Nanobody design against a sigma factor 54 DNA-binding domain

The target is an RNA polymerase sigma factor 54 DNA-binding domain-containing protein from Gammaproteobacteria.

Target sequence: MFFSSKVRTLGGGNCSSIVIKSFIKKIINTENHDKPFSDIQISSILNKQGLKVARRTVAKYREEMGFLSSSMRKKNYKLTFKGN

Starting nanobody, numbered sequentially along the chain: QVQLQESGGGLVQAGGSLRLSCAASGGTSGLYYMAWFRQAPGKAREFAAGINLILGLTDYEDSVKGRFTISRDNAKNTMYLQMNSLKPEDTAVYYCAAVGYNDDVDIRDPNDYEYWGKGTQVTVSS

Here is the predicted structure of the unmutated complex.
């Protein structure tokens, strides 16, 4: 079940949690595997695009979607099971 | 390393349309933002439109909003600027610019862009 949180978007508008999760997923799925994005970097990317999202909200949504922390993702990318 | 090549400029009557293209080559996998800047004779270079290559989110200078559309084709590493309802004040050299991820990037600031094309002339006659 998705939680609906009001999040400000471009120009201060509201955005559903589903939309924010989709952007977090896009950022992680396209990240440089040698330099995965931290939750604060993801938050910064979104805020610069007008999507007002706190770091702790990014962490919460990332965990809900099953993505590991940036440090753990980095380790996994280097393993033959994940990165190769 | 990254090379940008604009095309699609030319002479057009007011009210007409042009589509600019910017082909990117040479190590483009690290690029995060691309934009079009324009420079009219005797004026400073100014932001026209920009795109976040990962999220697809766009930004437009107010004077072009609703008339210009920025887009990309990731398979061809090409960014486009569709320019409709052109006005004589749109006359300028249009530059393609690109930069990788950096925490401090301002999409609208030309000084934050690392890679630049040579520019393509757009002339809108009355």
């Amino acid at each position: 079940m998705f939680f609906s949180s009001k999040v400000r978007t471009l120009g201060g508008g509201n955005c559903s949690s589903i939309v924010i999760k989709s952007f977090i997923k896009k950022i992680i799925n396209t990240e440089n595997h040698d330099k995965p994005f931290s939750d604060i970097q993801i938050s910064s990317i979104l805020n610069k695009q007008g999507l007002k999202v706190a770091r702790r909200t990014v962490a919460k949504y990332r965990e809900e979607m099953g993505f590991l922390s940036s440090s753990m993702r980095k380790k996994n990318y280097k393993l033959t099971f994940k990165g190769n | 390393q990254v090379q940008l090549q604009e095309s699609g400029g030319g002479l057009v009557q007011a009210g007409g349309s042009l589509r600019l293209s910017c082909a990117a080559s040479g190590g483009t996998s690290g690029l995060y933002y691309m934009a079009w800047f324009r420079q009219a004779p005797g004026k400073a270079r100014e932001f026209a439109a920009g795109i976040n290559l990962i999220l697809g989110l766009t930004d437009y200078e107010d004077s072009v909003k609703g008339r210009f559309t920025i887009s990309r084709d990731n398979a061809k590493n090409t960014m486009y600027l569709q320019m409709n309802s052109l006005k004589p004040e749109d006359t300028a050299v249009y530059y393609c610019a690109a930069v990788g991820y950096n925490d401090d990037v301002d999409i609208r600031d030309p000084n934050d862009y690392e890679y630049w094309g040579k520019g393509t002339q757009v002339t809108v006659s009355s």

All structures and binding outcomes here are computed predictions, and none is measured.

The first step makes the mutation L55→N in the binder's CDR2. Owing to this change, the modeled complex weakens. Asparagine replaces a hydrophobic side chain with a polar one of similar size, but neither version has a reliable placement on the target, so no contact explains the difference. The starting sequence remains the working design.

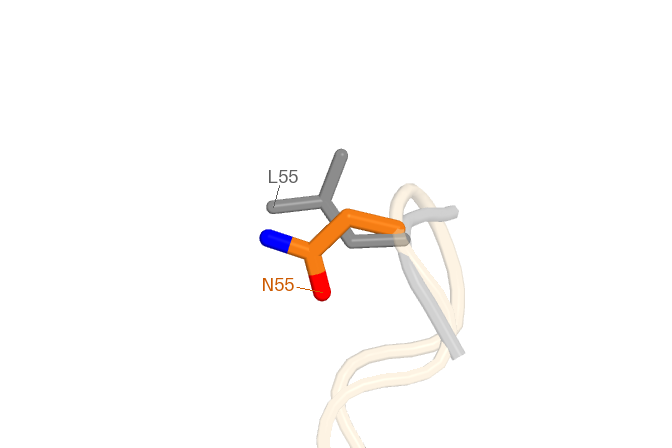
L55→N, with the old binder laid onto the new pose and no target residue close enough to draw; close-ups show old side chains in gray, new ones in orange and target residues in blue. Only one of the repeated predictions is pictured each time, with dashes for its possible hydrogen bonds; the description keeps to bonds found in a majority of the models.

Step 2 combines Y32→V in CDR1, N52→W in CDR2 and Y101→L in CDR3. The model suggests that this set loosens binding relative to the working design. Two aromatic rings give way to aliphatic groups while a bulky indole appears at position 52. The binder's position stays uncertain, and the set is dropped.

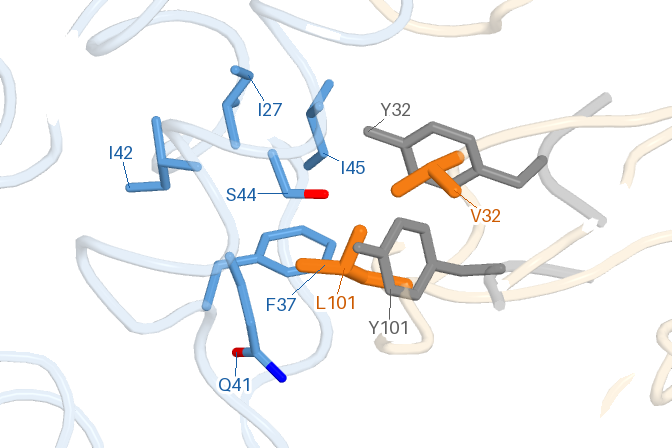
Y101→L and Y32→V, with target residues including I27, F37, Q41 and I45.

Step 3 tests Y32→F, Y101→R and N102→D. Next to the working design, this variant is predicted to bind worse. It removes a hydroxyl from CDR1 and places opposite charges side by side in CDR3. With no settled pose to interpret, none of these can be singled out, and none is kept.

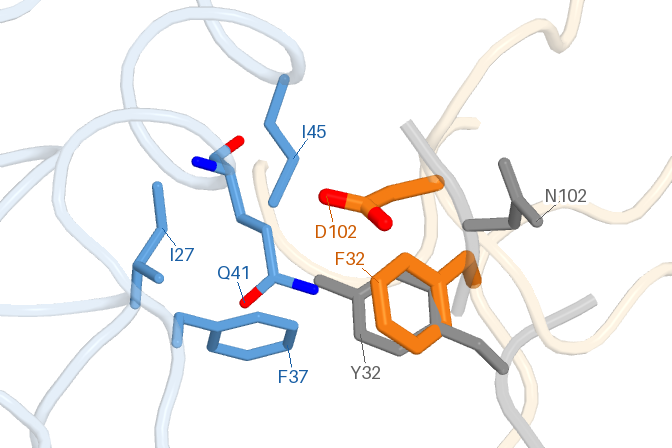
Y32→F and N102→D, with target I27, F37, Q41 and I45.

Step 4 introduces L57→F in CDR2 with Y101→W and N102→I in CDR3. It seems that these mutations are unfavorable to predicted binding. They add bulk and hydrophobic surface, yet no well-defined interface emerges, and the working design is unchanged.

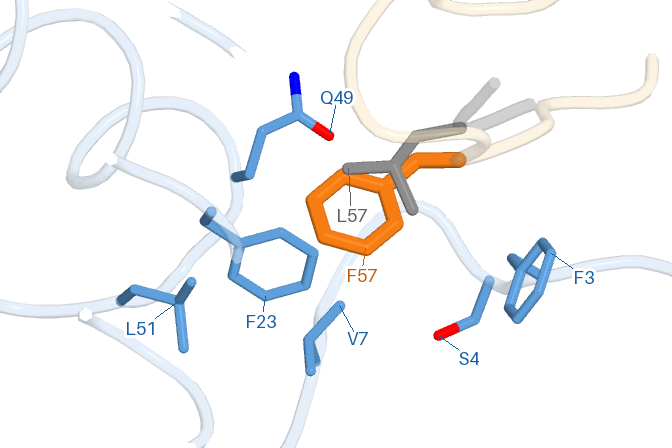
L57→F, with target residues including F23, Q49 and L51.

Step 5 makes the single CDR2 mutation I54→T. Relative to the working design, it is predicted to be detrimental to binding. Threonine keeps the branched shape of isoleucine but is smaller and carries a hydroxyl. The pose is again unresolved, so the cause is unclear, and I54 stays.

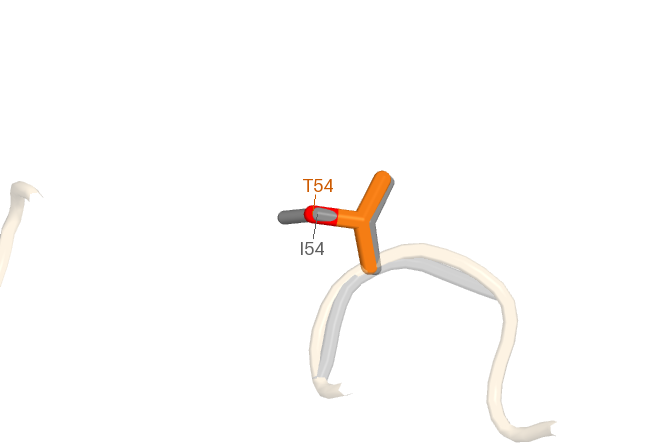
I54→T, with the old binder laid onto the new pose and no target residue within drawing range.

Step 6 combines Y32→A, N52→I and Y101→R. Probably, judging by the model, these leave the binder holding the target less tightly. Both tyrosine rings are removed and position 52 becomes nonpolar, but there are no dependable contacts to compare. The starting sequence is still the working design.

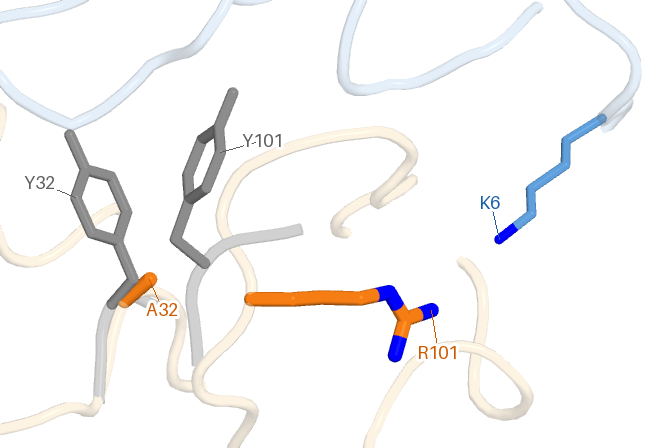
Y101→R and Y32→A, with target K6 and the old binder laid onto the new pose.

Step 7 makes the mutation I54→V. Owing to this change, the modeled complex strengthens. The previously unplaced binder now takes up a position on the target, with V54 resting against the target's helical residues K26 and T30. Valine is one methylene shorter than isoleucine and lacks the hydroxyl of threonine. A compact nonpolar group therefore appears to suit this spot, plausibly meeting the hydrocarbon stem of the lysine and the methyl of T30. This variant becomes the working design.

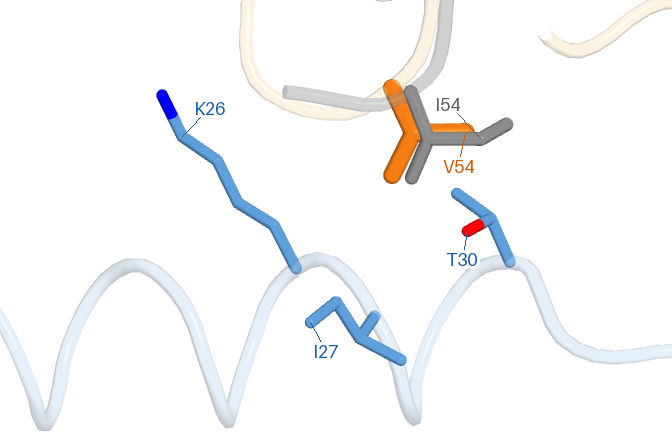
I54→V, with target K26, I27 and T30.

Step 8 adds G50→L and T58→P in CDR2 and I107→L in CDR3. The modeled complex suggests that together they tighten binding greatly. Binder G50 had no stable contact and T58 only grazed target L10, whereas L50 and P58 both brush target Q49. Position 107 moves from a marginal touch on Q49 to packing against target K48.

Unmutated binder residues gain as well: L55 meets target K26, and the L57 contact with target Q49 includes a new backbone hydrogen bond. Replacing glycine and adding proline both restrict a backbone, so a better-organized CDR2 may contribute, although the individual effects cannot be separated. All three mutations enter the working design.

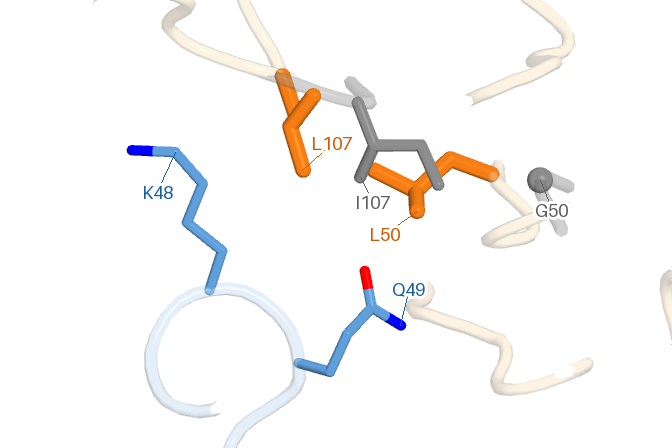
I107→L and G50→L, with target K48 and Q49.

Step 9 alters CDR2 with L50→I, L57→A and P58→V. Next to the working design, the variant is predicted to bind much worse. Before the change, binder L57 lies against target F23 and Q49 and makes the backbone hydrogen bond, while L50 and P58 only skim Q49. Afterward the binder has no reliable pose. Shortening L57 removes the most involved of these side chains and is a plausible cause, though not an isolated one. The set is discarded.

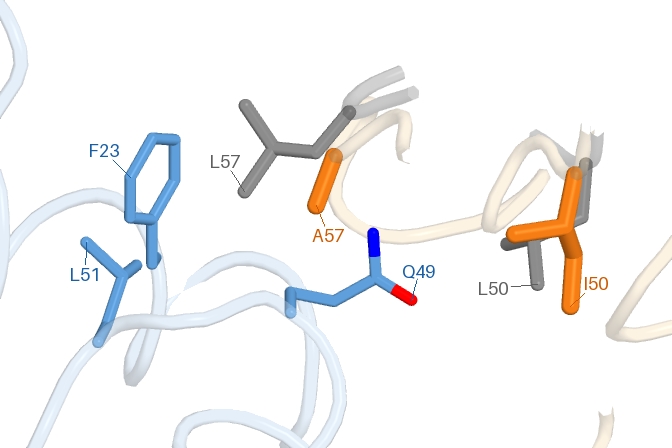
L57→A and L50→I, with target F23, Q49 and L51 and the variant laid onto the earlier pose.

Step 10 tests V54→I, P58→T and L107→P. It seems that, placed in the working design, they are strongly unfavorable to predicted binding. I54 keeps the contact with target T30 but loses K26, and P107 barely reaches target K48, which leucine had covered. T58 brushes target Q49 much as proline did. Elsewhere, binder Y32 comes away from target F37. The loss appears to be spread across all three binder loops, and the mutations are not retained.

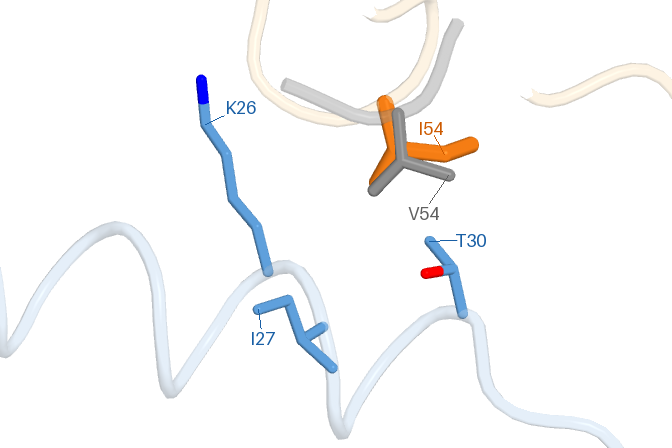
V54→I, with target K26, I27 and T30.

Step 11 combines Y32→N and Y33→N in CDR1 with Y101→F in CDR3. Relative to the working design, the set is expected to be highly detrimental to binding. Binder Y32 and Y101 both sit against the target's loop residue F37 and helical I45, while Y33 lightly touches I45, K48 and Q49. The variant has no settled placement. A small amide is probably a poor substitute for a ring on this hydrophobic patch, but the hydroxyl lost at 101 could also matter. All three tyrosines stay.

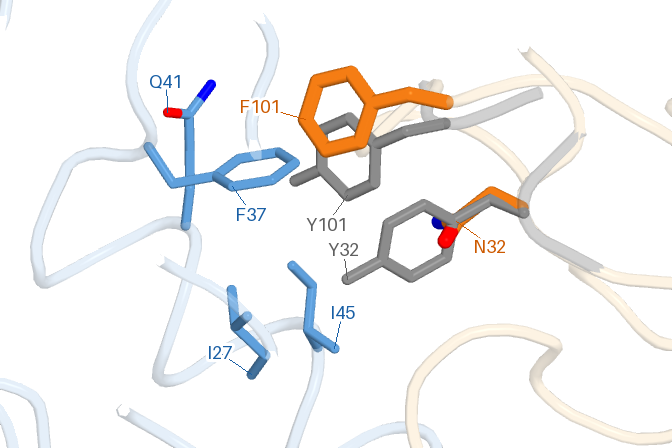
Y101→F and Y32→N, with target I27, F37, Q41 and I45 and the variant laid onto the earlier pose.

Step 12 changes CDR3 with G100→Y, N102→R and V105→I. Probably, by the model's account, these leave the binder holding the target more tightly. Positions 100 and 102 make no consistent target contact before or after. I105 lies along target K48 as valine did, but without the earlier backbone hydrogen bond. The contacts thus do not explain the gain, which might come from the shape or rigidity of the loop. The three mutations are carried forward together.

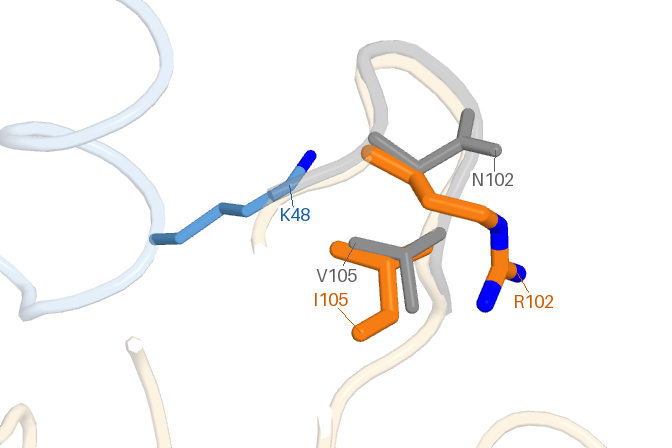
V105→I and N102→R, with target K48.

Step 13 introduces L50→F, L55→M and Y101→H. Owing to these mutations, the modeled complex weakens, even though several contacts are added. F50 presses more fully against target Q49. Binder L55 sits on target F23 and I27 in the working design, and M55 keeps these while reaching L46 and Q49. Binder V54 gains target I27, and binder D103 and I105 gain backbone hydrogen bonds with target K48.

H101, however, leaves target F37 and lies against I45 and K48. Losing the aromatic contact with F37, or placing a more flexible side chain at 55, may outweigh the additions. The working design is unchanged.

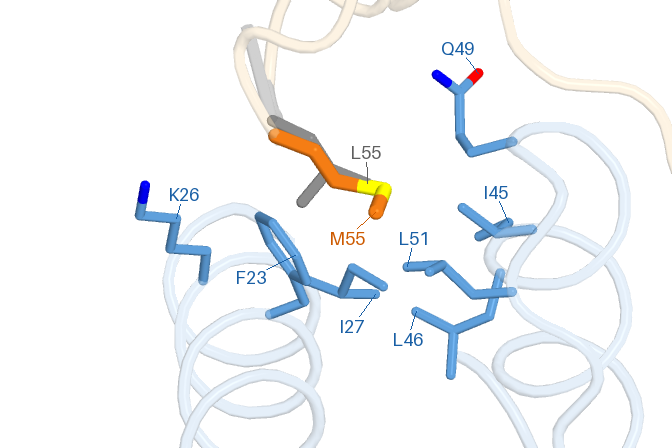
L55→M, with target residues including F23, I27, L46 and Q49.

Step 14 makes the mutations L55→F, Y101→F and L107→F. The model suggests that they loosen binding sharply. The original residues cover target F23 and I27, F37 and I45, and K48, respectively, whereas the variant cannot be placed with confidence. Rigid rings may fit poorly where the leucines sat, although Y101→F, shared with step 11, could also be responsible. None is adopted.

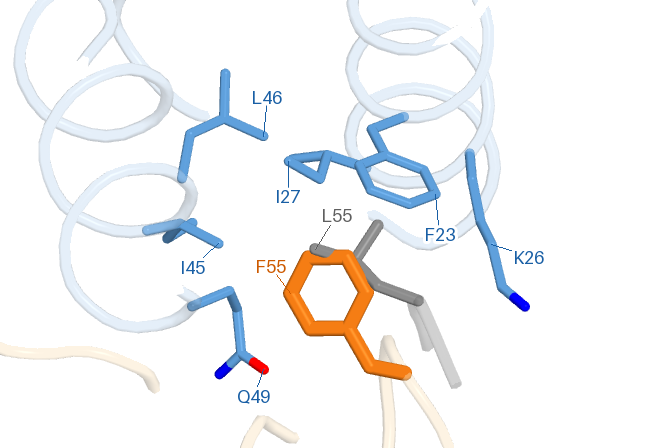
L55→F, with target residues including F23, K26, I27 and L46.

Step 15 tests Y33→D, N52→S and L57→E. Next to the working design, this variant is predicted to bind far worse. In the working design, binder N52 rests against target Q49, L57 bridges F23 and Q49, and Y33 makes only light contact. No dependable pose survives the change. Although the site includes lysines, glutamate at 57 would put a charge beside nonpolar F23, which is likely to be costly. The set is dropped.

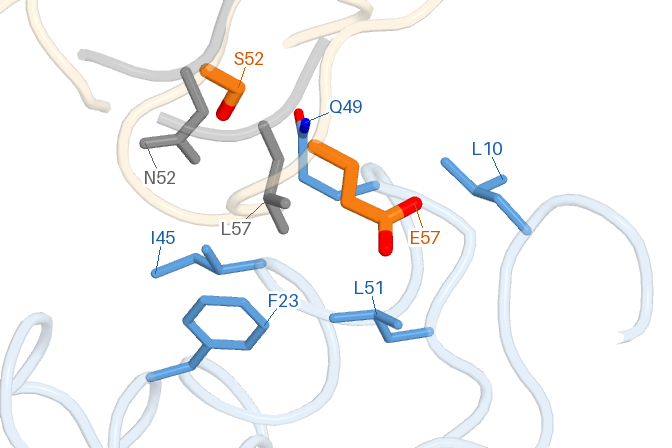
L57→E and N52→S, with target residues including F23, Q49 and L51 and the variant laid onto the earlier pose.

Step 16 combines L50→G, V54→I and L107→F. It seems that these are markedly unfavorable to predicted binding. The pose shifts: G50 loses the light touch on target Q49, and I54 moves from target K26 and T30 to I27 and F37, while F107 still meets K48.

Binder L57 loses its backbone hydrogen bond with target Q49, and binder D103 its hydrogen bond to target Q41. Binder I105 trades packing on K48 for a backbone hydrogen bond, and L55 picks up Q49. The new arrangement apparently does not repay what it gives up, and the working design stands.

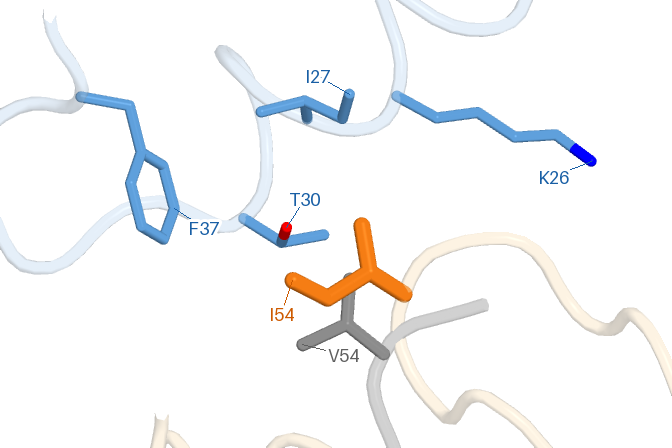
V54→I, with target K26, I27, T30 and F37.

Step 17 makes the single mutation V54→N. Relative to the working design, it is predicted to be detrimental to binding. N54 replaces valine's nonpolar packing with a backbone hydrogen bond to target K26 and a hydrogen bond to T30. Polar groups must shed water to form such bonds, so the exchange may return less than the packing did. This agrees with the result for threonine, and V54 is kept.

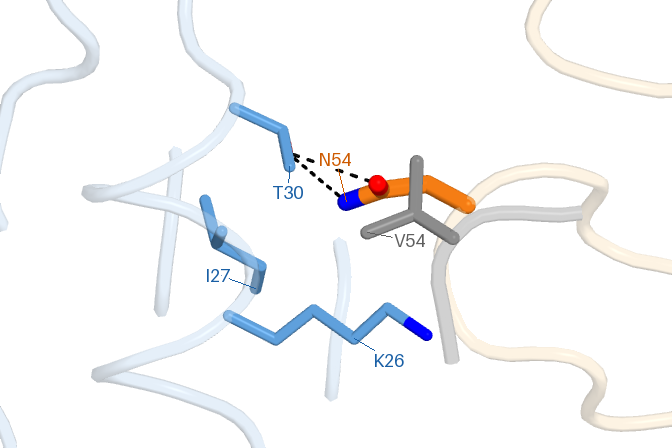
V54→N, with target K26, I27 and T30.

Step 18 introduces Y32→F, Y33→G and L55→D. Probably, according to the model, these leave the binder holding the target much less tightly. The contacts of binder Y32 with target F37 and I45, and of L55 with F23 and I27, give way to an uncertain pose. Aspartate would bring a charge onto a hydrophobic surface, and glycine removes the neighboring ring of Y32 altogether. Either could contribute, and the set is not kept.

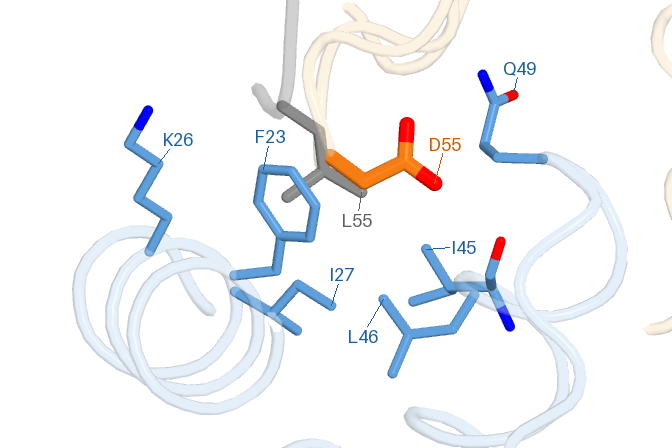
L55→D, with target residues including F23, K26, I27 and L46 and the variant laid onto the earlier pose.

Step 19 makes the single mutation L55→P. Owing to it, the modeled complex weakens severely. Leucine's contact with target F23 and I27 is lost along with any reliable placement. Proline has a shorter reach and constrains the backbone, so it may both remove the packing and distort CDR2. L55 is retained.

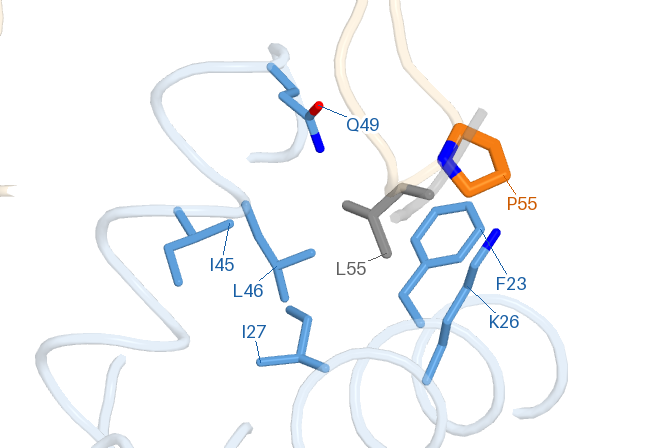
L55→P, with target residues including F23, K26, I27 and L46.

The best design overall is the one from step 12, carrying G50→L, I54→V, T58→P, G100→Y, N102→R, V105→I and I107→L. It has a confidently modeled interface and is predicted to bind far better than the starting nanobody.

Final sequence: QVQLQESGGGLVQAGGSLRLSCAASGGTSGLYYMAWFRQAPGKAREFAALINLVLGLPDYEDSVKGRFTISRDNAKNTMYLQMNSLKPEDTAVYYCAAVYYRDDIDLRDPNDYEYWGKGTQVTVSS

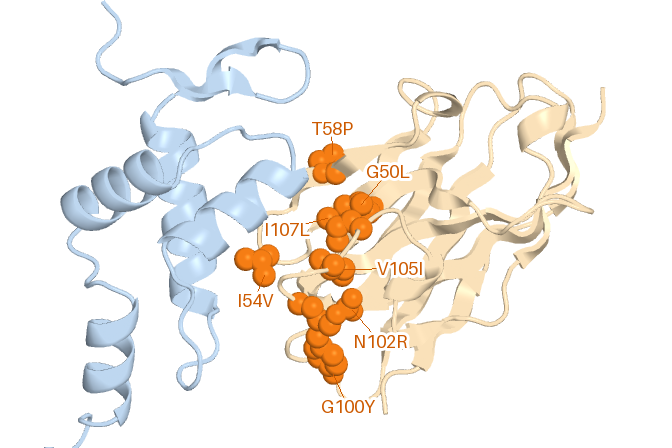
The final complex, with the target in pale blue, the binder in pale orange and side chains that differ from the start as orange spheres.

The predictions favor a binder that covers this largely helical site with closely fitted, mostly nonpolar side chains. In CDR2, they favor a small valine at 54 against target K26 and T30, leucine at 55 against F23 and I27, and leucine at 57 against F23 and Q49. Binder N52 and the backbone hydrogen bond at 57 also engage target Q49. The support is most direct for positions 54 and 55, which were mutated individually.

Beyond CDR2, the favored design places binder Y32 and Y101 on target F37 and I45, hydrogen-bonds D103 to target Q41, and lays aliphatic I105 and L107 along target K48. Every variant replacing either tyrosine fares worse in the predictions, though always with other mutations present. Binder L50, P58, Y100 and R102 belong to favorable sets but make little or no contact, and their separate value is unknown.

The predictions disfavor isoleucine or polar residues at 54 and proline or asparagine at 55. On the weaker evidence of combined mutations, they also disfavor acidic residues facing target F23, a shortened side chain at 57, and proline or phenylalanine at 107. Added bulk or hydrogen bonds do not in themselves improve predicted binding, and preserving the existing nonpolar fit appears to matter more.